# Mutating a nanobody against a DUF1579 protein

The target is a DUF1579 domain-containing protein from Micromonosporaceae.

Target sequence: MIERLEPLVGRWRSSGRTVDGMQIAGTDAYEWFPGRGFLVHHVDVRMGEDRVRAIELIGDPDPTDGGRLRMRAFDGQGWYGEMRASVDEAGVWTFAGDTMRATLTIDPDGKTMAAKWKRSTDGATWVDWMDMEFAREA

Starting nanobody, numbered sequentially: QVQLQESGGGLVQPGGSLRLSCAASGDISVYKRLGWYRQSPGKQRELVATIDSDGRTDHVYSVKGRFTISRENAKNAWYLQMNSLKPEDTGVYYCHARLAVYLYSWGQGTQVTVSS

Co-folded model of the target and the binder:
């Protein structure tokens, strides 16, 4: 499953909008950590006036959880969080955590991708949160 | 996404007191952490105090014993009581509400100036 992350590698121009109309723009970059045991995801976007920076490590498949990859994210305010990542036969990624979930699709030519995010405060009711689009720069 | 609005800032003499309020547009009881941050000219925004969903508080060392964070879920609000103010407490104060790594909100900021 970790090898299926390869299409993400590179630098992406990111754009999107929350359901409340807040604009999101910036960059998302993915690179293998030496040894290829983790993909490193660098988030540097602006959500409205707020600059959001985070680093995320993706890897460490959990054999007790269907082999889903662990996603561990750290932001600039000292908060961290975890999600799980899986990919289906069609190449659609699912990211799932207690308060956030998404699907990510990558165009067959590898030049664009899109994510649809939902959020939850109680783990039972999920509402649309934001839609993101990504264009490869490198 | 909750909208946050600070109030209660202003000009105060050294040794004085101010009480900042943050009013939220929605239910604050769902957030794992509520907080106050401040930013002095030319510096990065820094944490001042937090209060979690269990009511546990944490204050940075420079304000311990002088500032107190509190919350009032029924009013969707939380507060920073600032006593024994010093000139180094001058800055823009922001409230902050956090649910998860990417799920948080900032207020607009309120100016606090401690000067003779």
């Amino acid at each position: 499953m970790i090898e299926r992350l390869e299409p993400l590698v590179g630098r992406w121009r990111s754009s999107g909008r929350t359901v409340d109309g807040m604009q999101i723009a910036g960059t998302d970059a993915y690179e293998w950590f030496p040894g290829r045991g983790f993909l490193v995801h660098h988030v540097d976007v602006r959500m409205g006036e707020d600059r959001v920076r985070a680093i995320e490590l993706i890897g460490d498949p959990d054999p007790t959880d269907g082999g889903r990859l662990r996603m561990r994210a750290f932001d600039g305010q000292g908060w961290y969080g975890e999600m799980r990542a899986s990919v289906d036969e069609a190449g659609v990624w699912t990211f799932a955590g207690d308060t956030m979930r998404a699907t990510l699709t990558i165009d067959p030519d590898g030049k664009t991708m899109a994510a649809k995010w939902k959020r939850s405060t109680d783990g039972a009711t999920w509402v649309d949160w934001m839609d993101m689009e990504f264009a490869r720069e490198a | 996404q909750v909208q946050l609005q600070e109030s209660g800032g202003g000009l105060v003499q050294p040794g004085g007191s101010l009480r900042l309020s943050c009013a939220a547009s929605g239910d604050i009881s769902v957030y794992k952490r509520l907080g106050w941050y401040r930013q002095s000219p030319g510096k990065q925004r820094e944490l001042v105090a937090t209060i979690d969903s269990d009511g546990r508080t944490d204050h940075v060392y420079s304000v311990k014993g002088r500032f107190t964070i509190s919350r009032e879920n029924a009013k969707n609000a939380w507060y920073l009581q600032m006593n024994s103010l010093k000139p180094e407490d001058t800055g823009v104060y922001y409230c902050h509400a956090r649910l998860a790594v990417y799920l948080y909100s900032w207020g607009q900021g309120t100016q606090v100036t401690v000067s003779s």

All structures and outcomes here came from computational prediction and were not tested experimentally.

## V30I, R98S and Y104L

The starting design was the first reference. Its V30, in CDR1, touched target T121. In CDR3, R98 formed a salt bridge with target D75, hydrogen-bonded to Q77 and lay against W79, while Y104 hydrogen-bonded to target D50.

The mutant ranked far lower and could not be placed reliably. Losing polar bonds at two sites may have contributed.

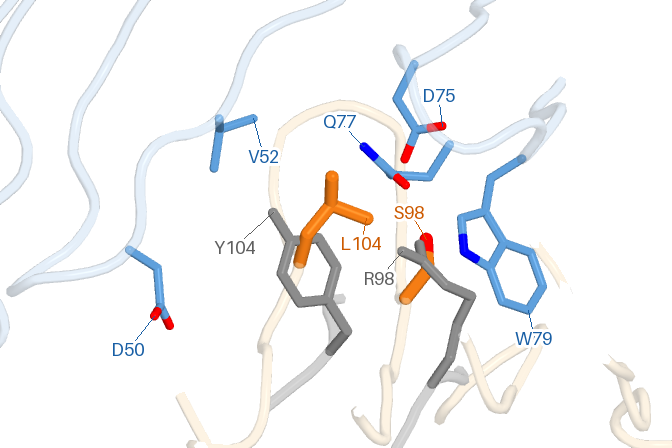
Y104L and R98S near target D50, D75, Q77 and W79, with old side chains gray, new ones orange and target residues blue. These views use one predicted model apiece and draw its polar contacts as dashes; the text counts only contacts that most of the models share.

## K32F, A100T and L103G

Binder K32 rested on target W79, and binder A100 grazed the target. Binder L103 sat against target T99, M100, R119 and W129.

Predicted affinity fell sharply, and no dependable pose emerged. Glycine removed a well-surrounded side chain, though the other mutations could also have been responsible.

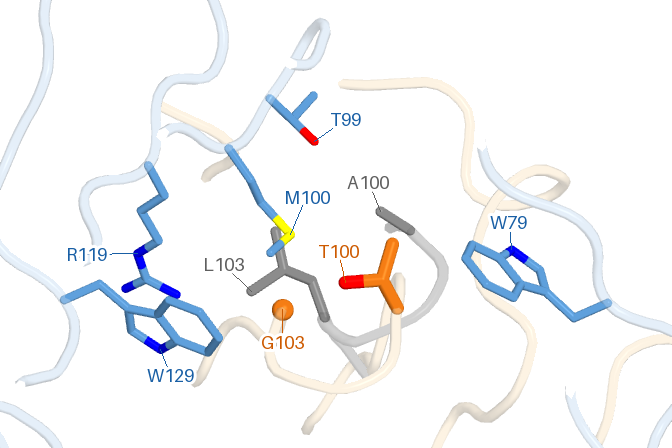
L103G and A100T near target T99, M100, R119 and W129.

## V101F and Y102H

In CDR3, V101 touched target W79 and Y80, and Y102 filled a hydrophobic patch of target V52, A54, M100 and W129.

This pair scored far below the reference, with an uncertain pose. Phenylalanine may have been too bulky, or histidine too small and polar.

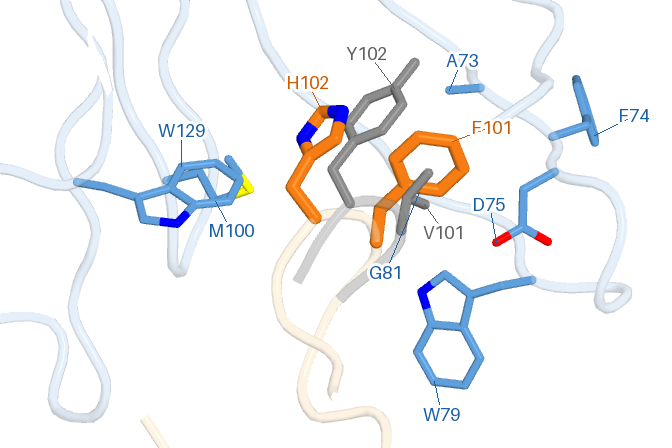
V101F and Y102H near target A73, W79, M100 and W129.

## D58I, A100E and V101I

Binder D58, in CDR2, had no stable contact. A100 brushed target W79, T99 and M100, and V101 met target W79 and Y80.

Predicted binding was essentially unchanged, so the reference stayed. Binder I101 reached target A73, F74, D75, W79 and G81, while E100 remained peripheral and I58 made no lasting contact. Framework W106 slipped off target D50, perhaps offsetting a gain.

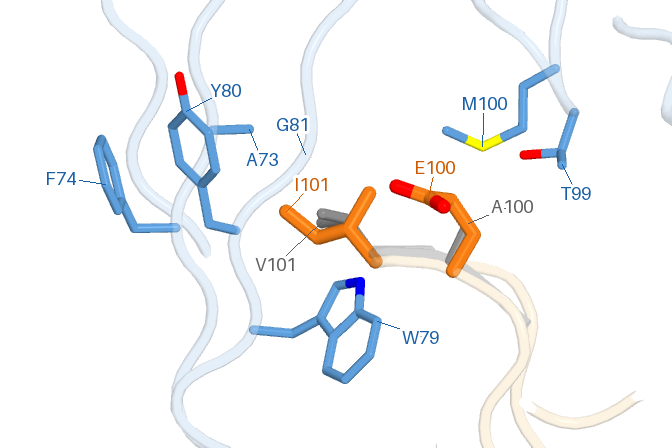
V101I and A100E near target A73, F74, W79 and M100.

## K32H, L99K and Y104W

Binder K32 leaned on target W79, L99 on target T99 and T121, and Y104 bonded to target D50.

The mutant was predicted to bind much worse and had no trustworthy pose. A lysine near target R119 or an oversized ring beside D50 could each have been unfavorable.

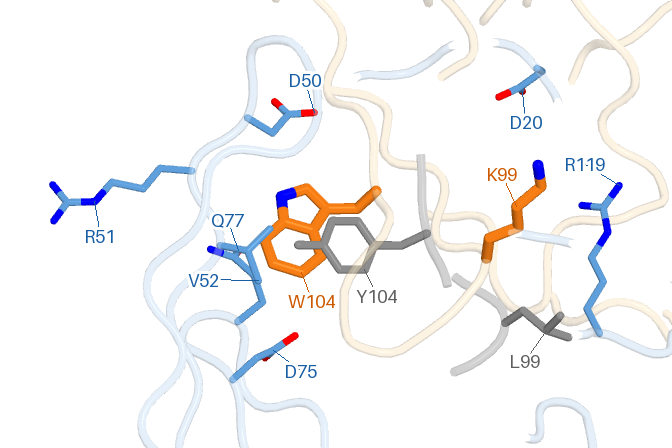
Y104W and L99K near target D20, D50 and R119.

## V101I, L103W and Y104G

These mutations replaced the valine beside target W79 and Y80, the leucine beside target M100 and W129, and the tyrosine bonded to target D50.

The mutant ranked about level with the reference and was not kept. Binder I101 again spread across target A73 to D75, and W103 met target T99 and R119 to T121. G104 lost D50, so that bond was apparently dispensable in this combination.

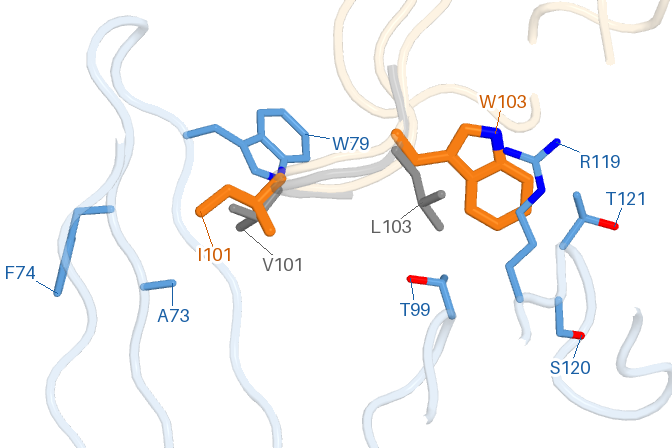
V101I and L103W near target A73, W79, R119 and T121.

## R56S, R98Q and V101I

Binder R56, in CDR2, made no consistent contact. R98 engaged target D75, Q77 and W79, and V101 touched target W79 and Y80.

The combination was predicted to strengthen binding and became the reference. Binder Q98 kept only W79, giving up the salt bridge, while I101 covered target A73, F74, D75, W79 and Y80. S56 stayed clear. Isoleucine's broader packing plausibly helped, but it had appeared in two neutral mutants, so removing the arginines may also have mattered.

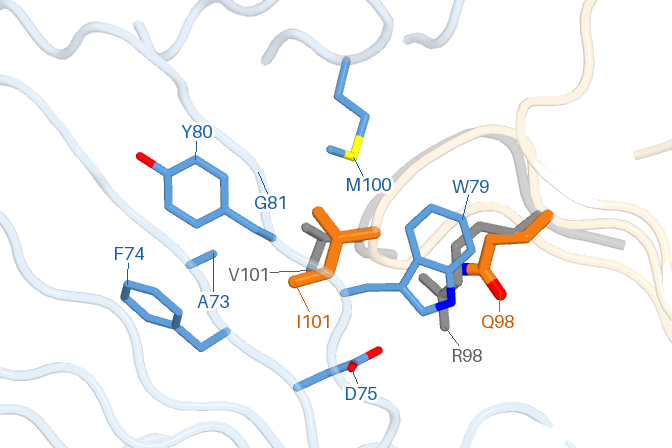
V101I and R98Q near target A73, D75, W79 and Y80.

## I101V and Y102H

Binder I101 spanned target A73 to D75, W79 and Y80. Y102 now lay against target V52, A54, A73 and M100 and hydrogen-bonded to E56.

Predicted affinity decreased steeply, leaving the pose unresolved. Valine had been tolerated at the start, whereas both histidine mutants fared badly, suggesting that this site needed tyrosine's larger ring or longer reach.

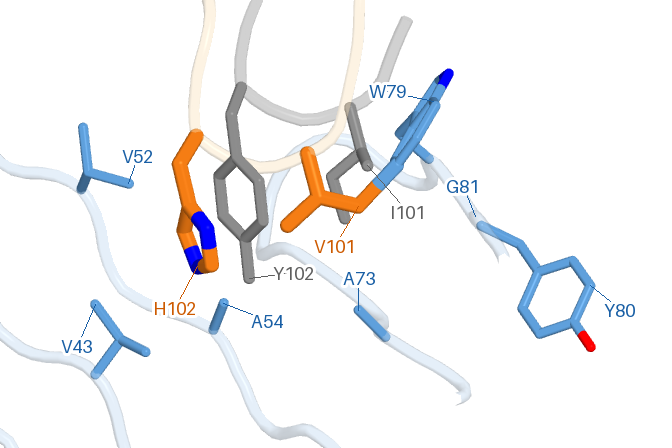
I101V and Y102H near target V52, A54, A73 and W79.

## Q98S and I101L

Binder Q98 and I101 both touched target W79, with I101 also covering A73 to D75 and Y80.

The mutant ranked lower. Binder S98 hydrogen-bonded to W79, but L101 lost target F74 and Y80 while picking up G81. Leucine's different branching may have fitted less well, although the serine could share the blame.

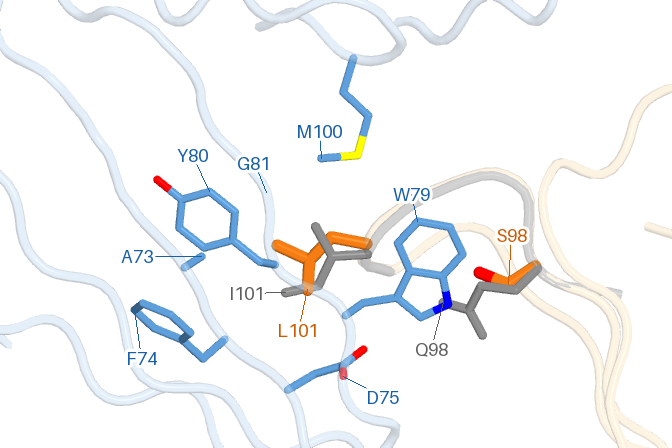
I101L and Q98S near target F74, W79, Y80 and G81.

## R33M and L103D

Binder R33, in CDR1, lay on target W79. L103 contacted target T99, M100, R119 and W129.

Predicted affinity increased, and both mutations were carried forward. Binder M33 kept W79, and D103 stayed against target W129 while forming a salt bridge with R119. That charge pairing was a plausible source of the gain, though it was not tested apart from R33M.

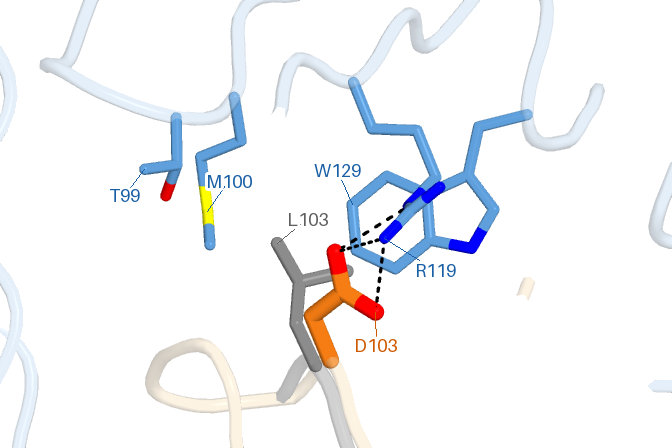
L103D near target T99, M100, R119 and W129.

## I101V and D103E

Binder I101 held the surface around target W79, and D103 paired with target R119.

These changes were predicted to weaken binding greatly, and no convincing pose was found. Glutamate kept the charge but may have overshot the site, while valine offered less packing surface.

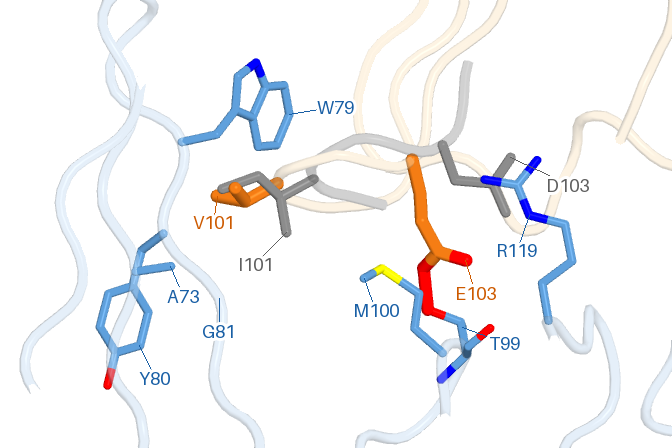
I101V and D103E near target W79, Y80 and R119.

## Q98Y and D103R

Binder Q98 touched and hydrogen-bonded to target W79, and D103 sat by target R119 and W129.

The mutant scored far below the reference, without a credible pose. Arginine probably repelled target R119, and tyrosine may have crowded W79.

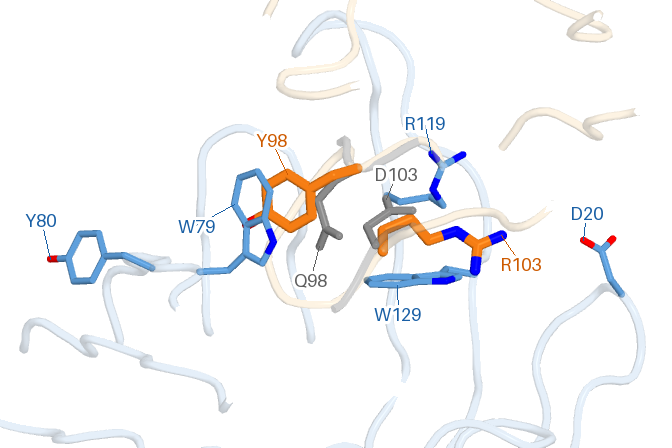
D103R and Q98Y overlaid on the reference pose, near target W79, R119 and W129.

## M33Q, L99V and D103N

Binder M33 touched target W79, L99 touched target T121, and D103 made its salt bridge with target R119.

This mutant was predicted to bind better and took over as the reference. Binder N103 hydrogen-bonded to target R119 and to the backbone of T99 and S120. V99 reached target T99 as well as T121, and Q33 retained W79. Binder Y31 also gained target T121, and the Y104 backbone bonded to R119. An amide both donates and accepts hydrogen bonds, which may have outweighed the lost charge, though the three mutations were not separated.

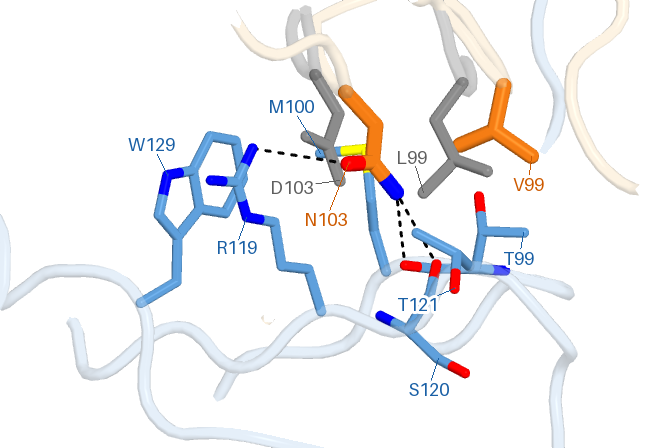
D103N and L99V near target T99, R119, S120 and T121.

## V30S, Y104L and S105N

Binder V30 touched target T121, Y104 bonded to target D50 and R119, and S105 skimmed R119.

The mutant ranked much lower. Binder S30 and Y31 lost T121, L104 kept only the backbone bond to R119, and W106 lost a hydrogen bond to D50. N105 stayed marginal. New bonds from binder Q1 to target T121 and D122 apparently could not offset losses at two sites.

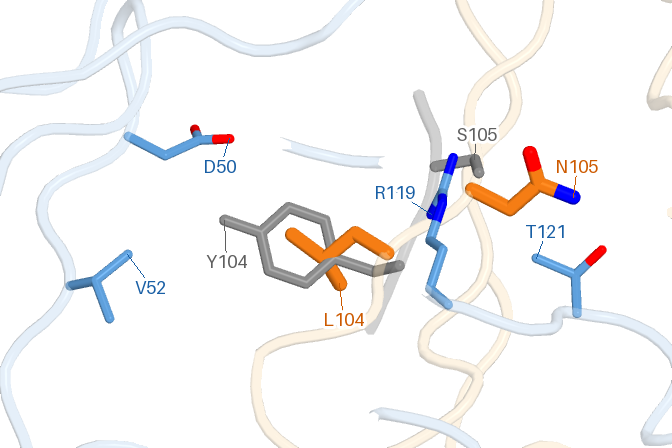
Y104L and S105N near target D50, R119 and T121.

## Q98L and N103Y

Binder Q98 rested on target W79, and N103 bonded to target T99, R119 and S120.

Predicted affinity dropped heavily. Binder L98 still touched W79, but Y103 lay against target R119 and T121 without asparagine's hydrogen bonds. Binder V30 and Y31 lost T121, and Y102 lost its bond to target E56. The bulky ring may have displaced the loops.

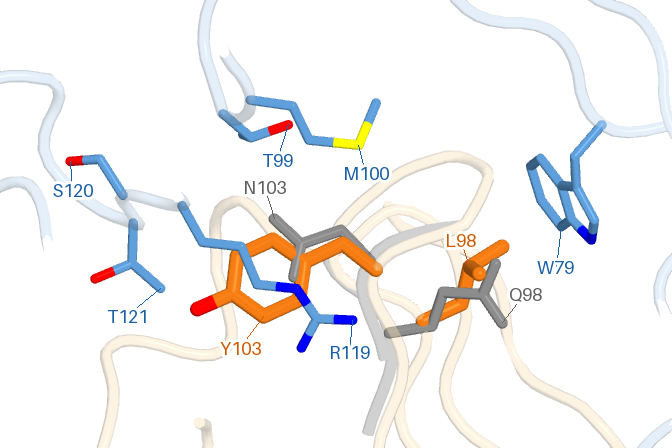
N103Y and Q98L near target T99, R119, S120 and T121.

## What the predictions favor

The best design carried R33Q, R56S, R98Q, L99V, V101I and L103N. It ranked far above the start, and its predicted interface was moderately confident.

Final sequence: QVQLQESGGGLVQPGGSLRLSCAASGDISVYKQLGWYRQSPGKQRELVATIDSDGSTDHVYSVKGRFTISRENAKNAWYLQMNSLKPEDTGVYYCHAQVAIYNYSWGQGTQVTVSS

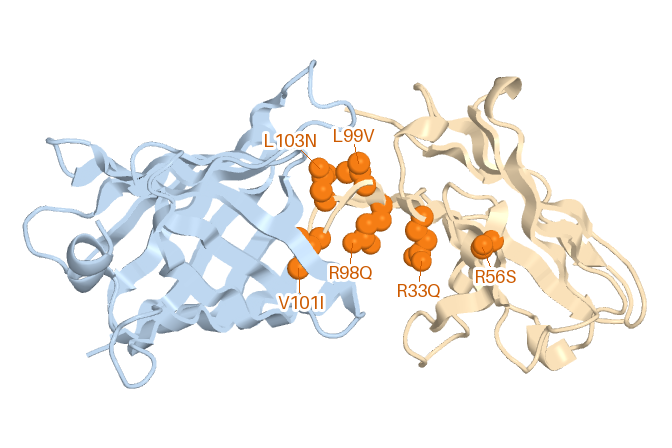
The final complex, with the target pale blue, the binder pale orange and side chains differing from the start as orange spheres.

Every mutant combined changes, so preferences at single positions are inferences. The predictions favor an interface led by CDR3, with isoleucine at binder 101 against target A73 to D75, W79 and Y80. Tyrosine at 102 suits the hydrophobic patch at target V52, A54 and M100 while bonding to E56. Position 103 favors a short polar side chain facing target R119, with asparagine in the best design and aspartate in its predecessor.

Around this core, the predictions favor glutamines at binder 33 and 98 against target W79, and nonpolar contact from V30, Y31 and V99 with target T121. Binder Y104 and W106 supply hydrogen bonds to target D50, although one mutant lost the tyrosine without a net penalty.

Substitutions to avoid, seen only in lower-ranked mutants, include histidine at binder 102, leucine or phenylalanine at 101, and glycine, glutamate, arginine or tyrosine at 103. The same goes for serine, leucine or tyrosine at 98, and leucine or tryptophan at 104.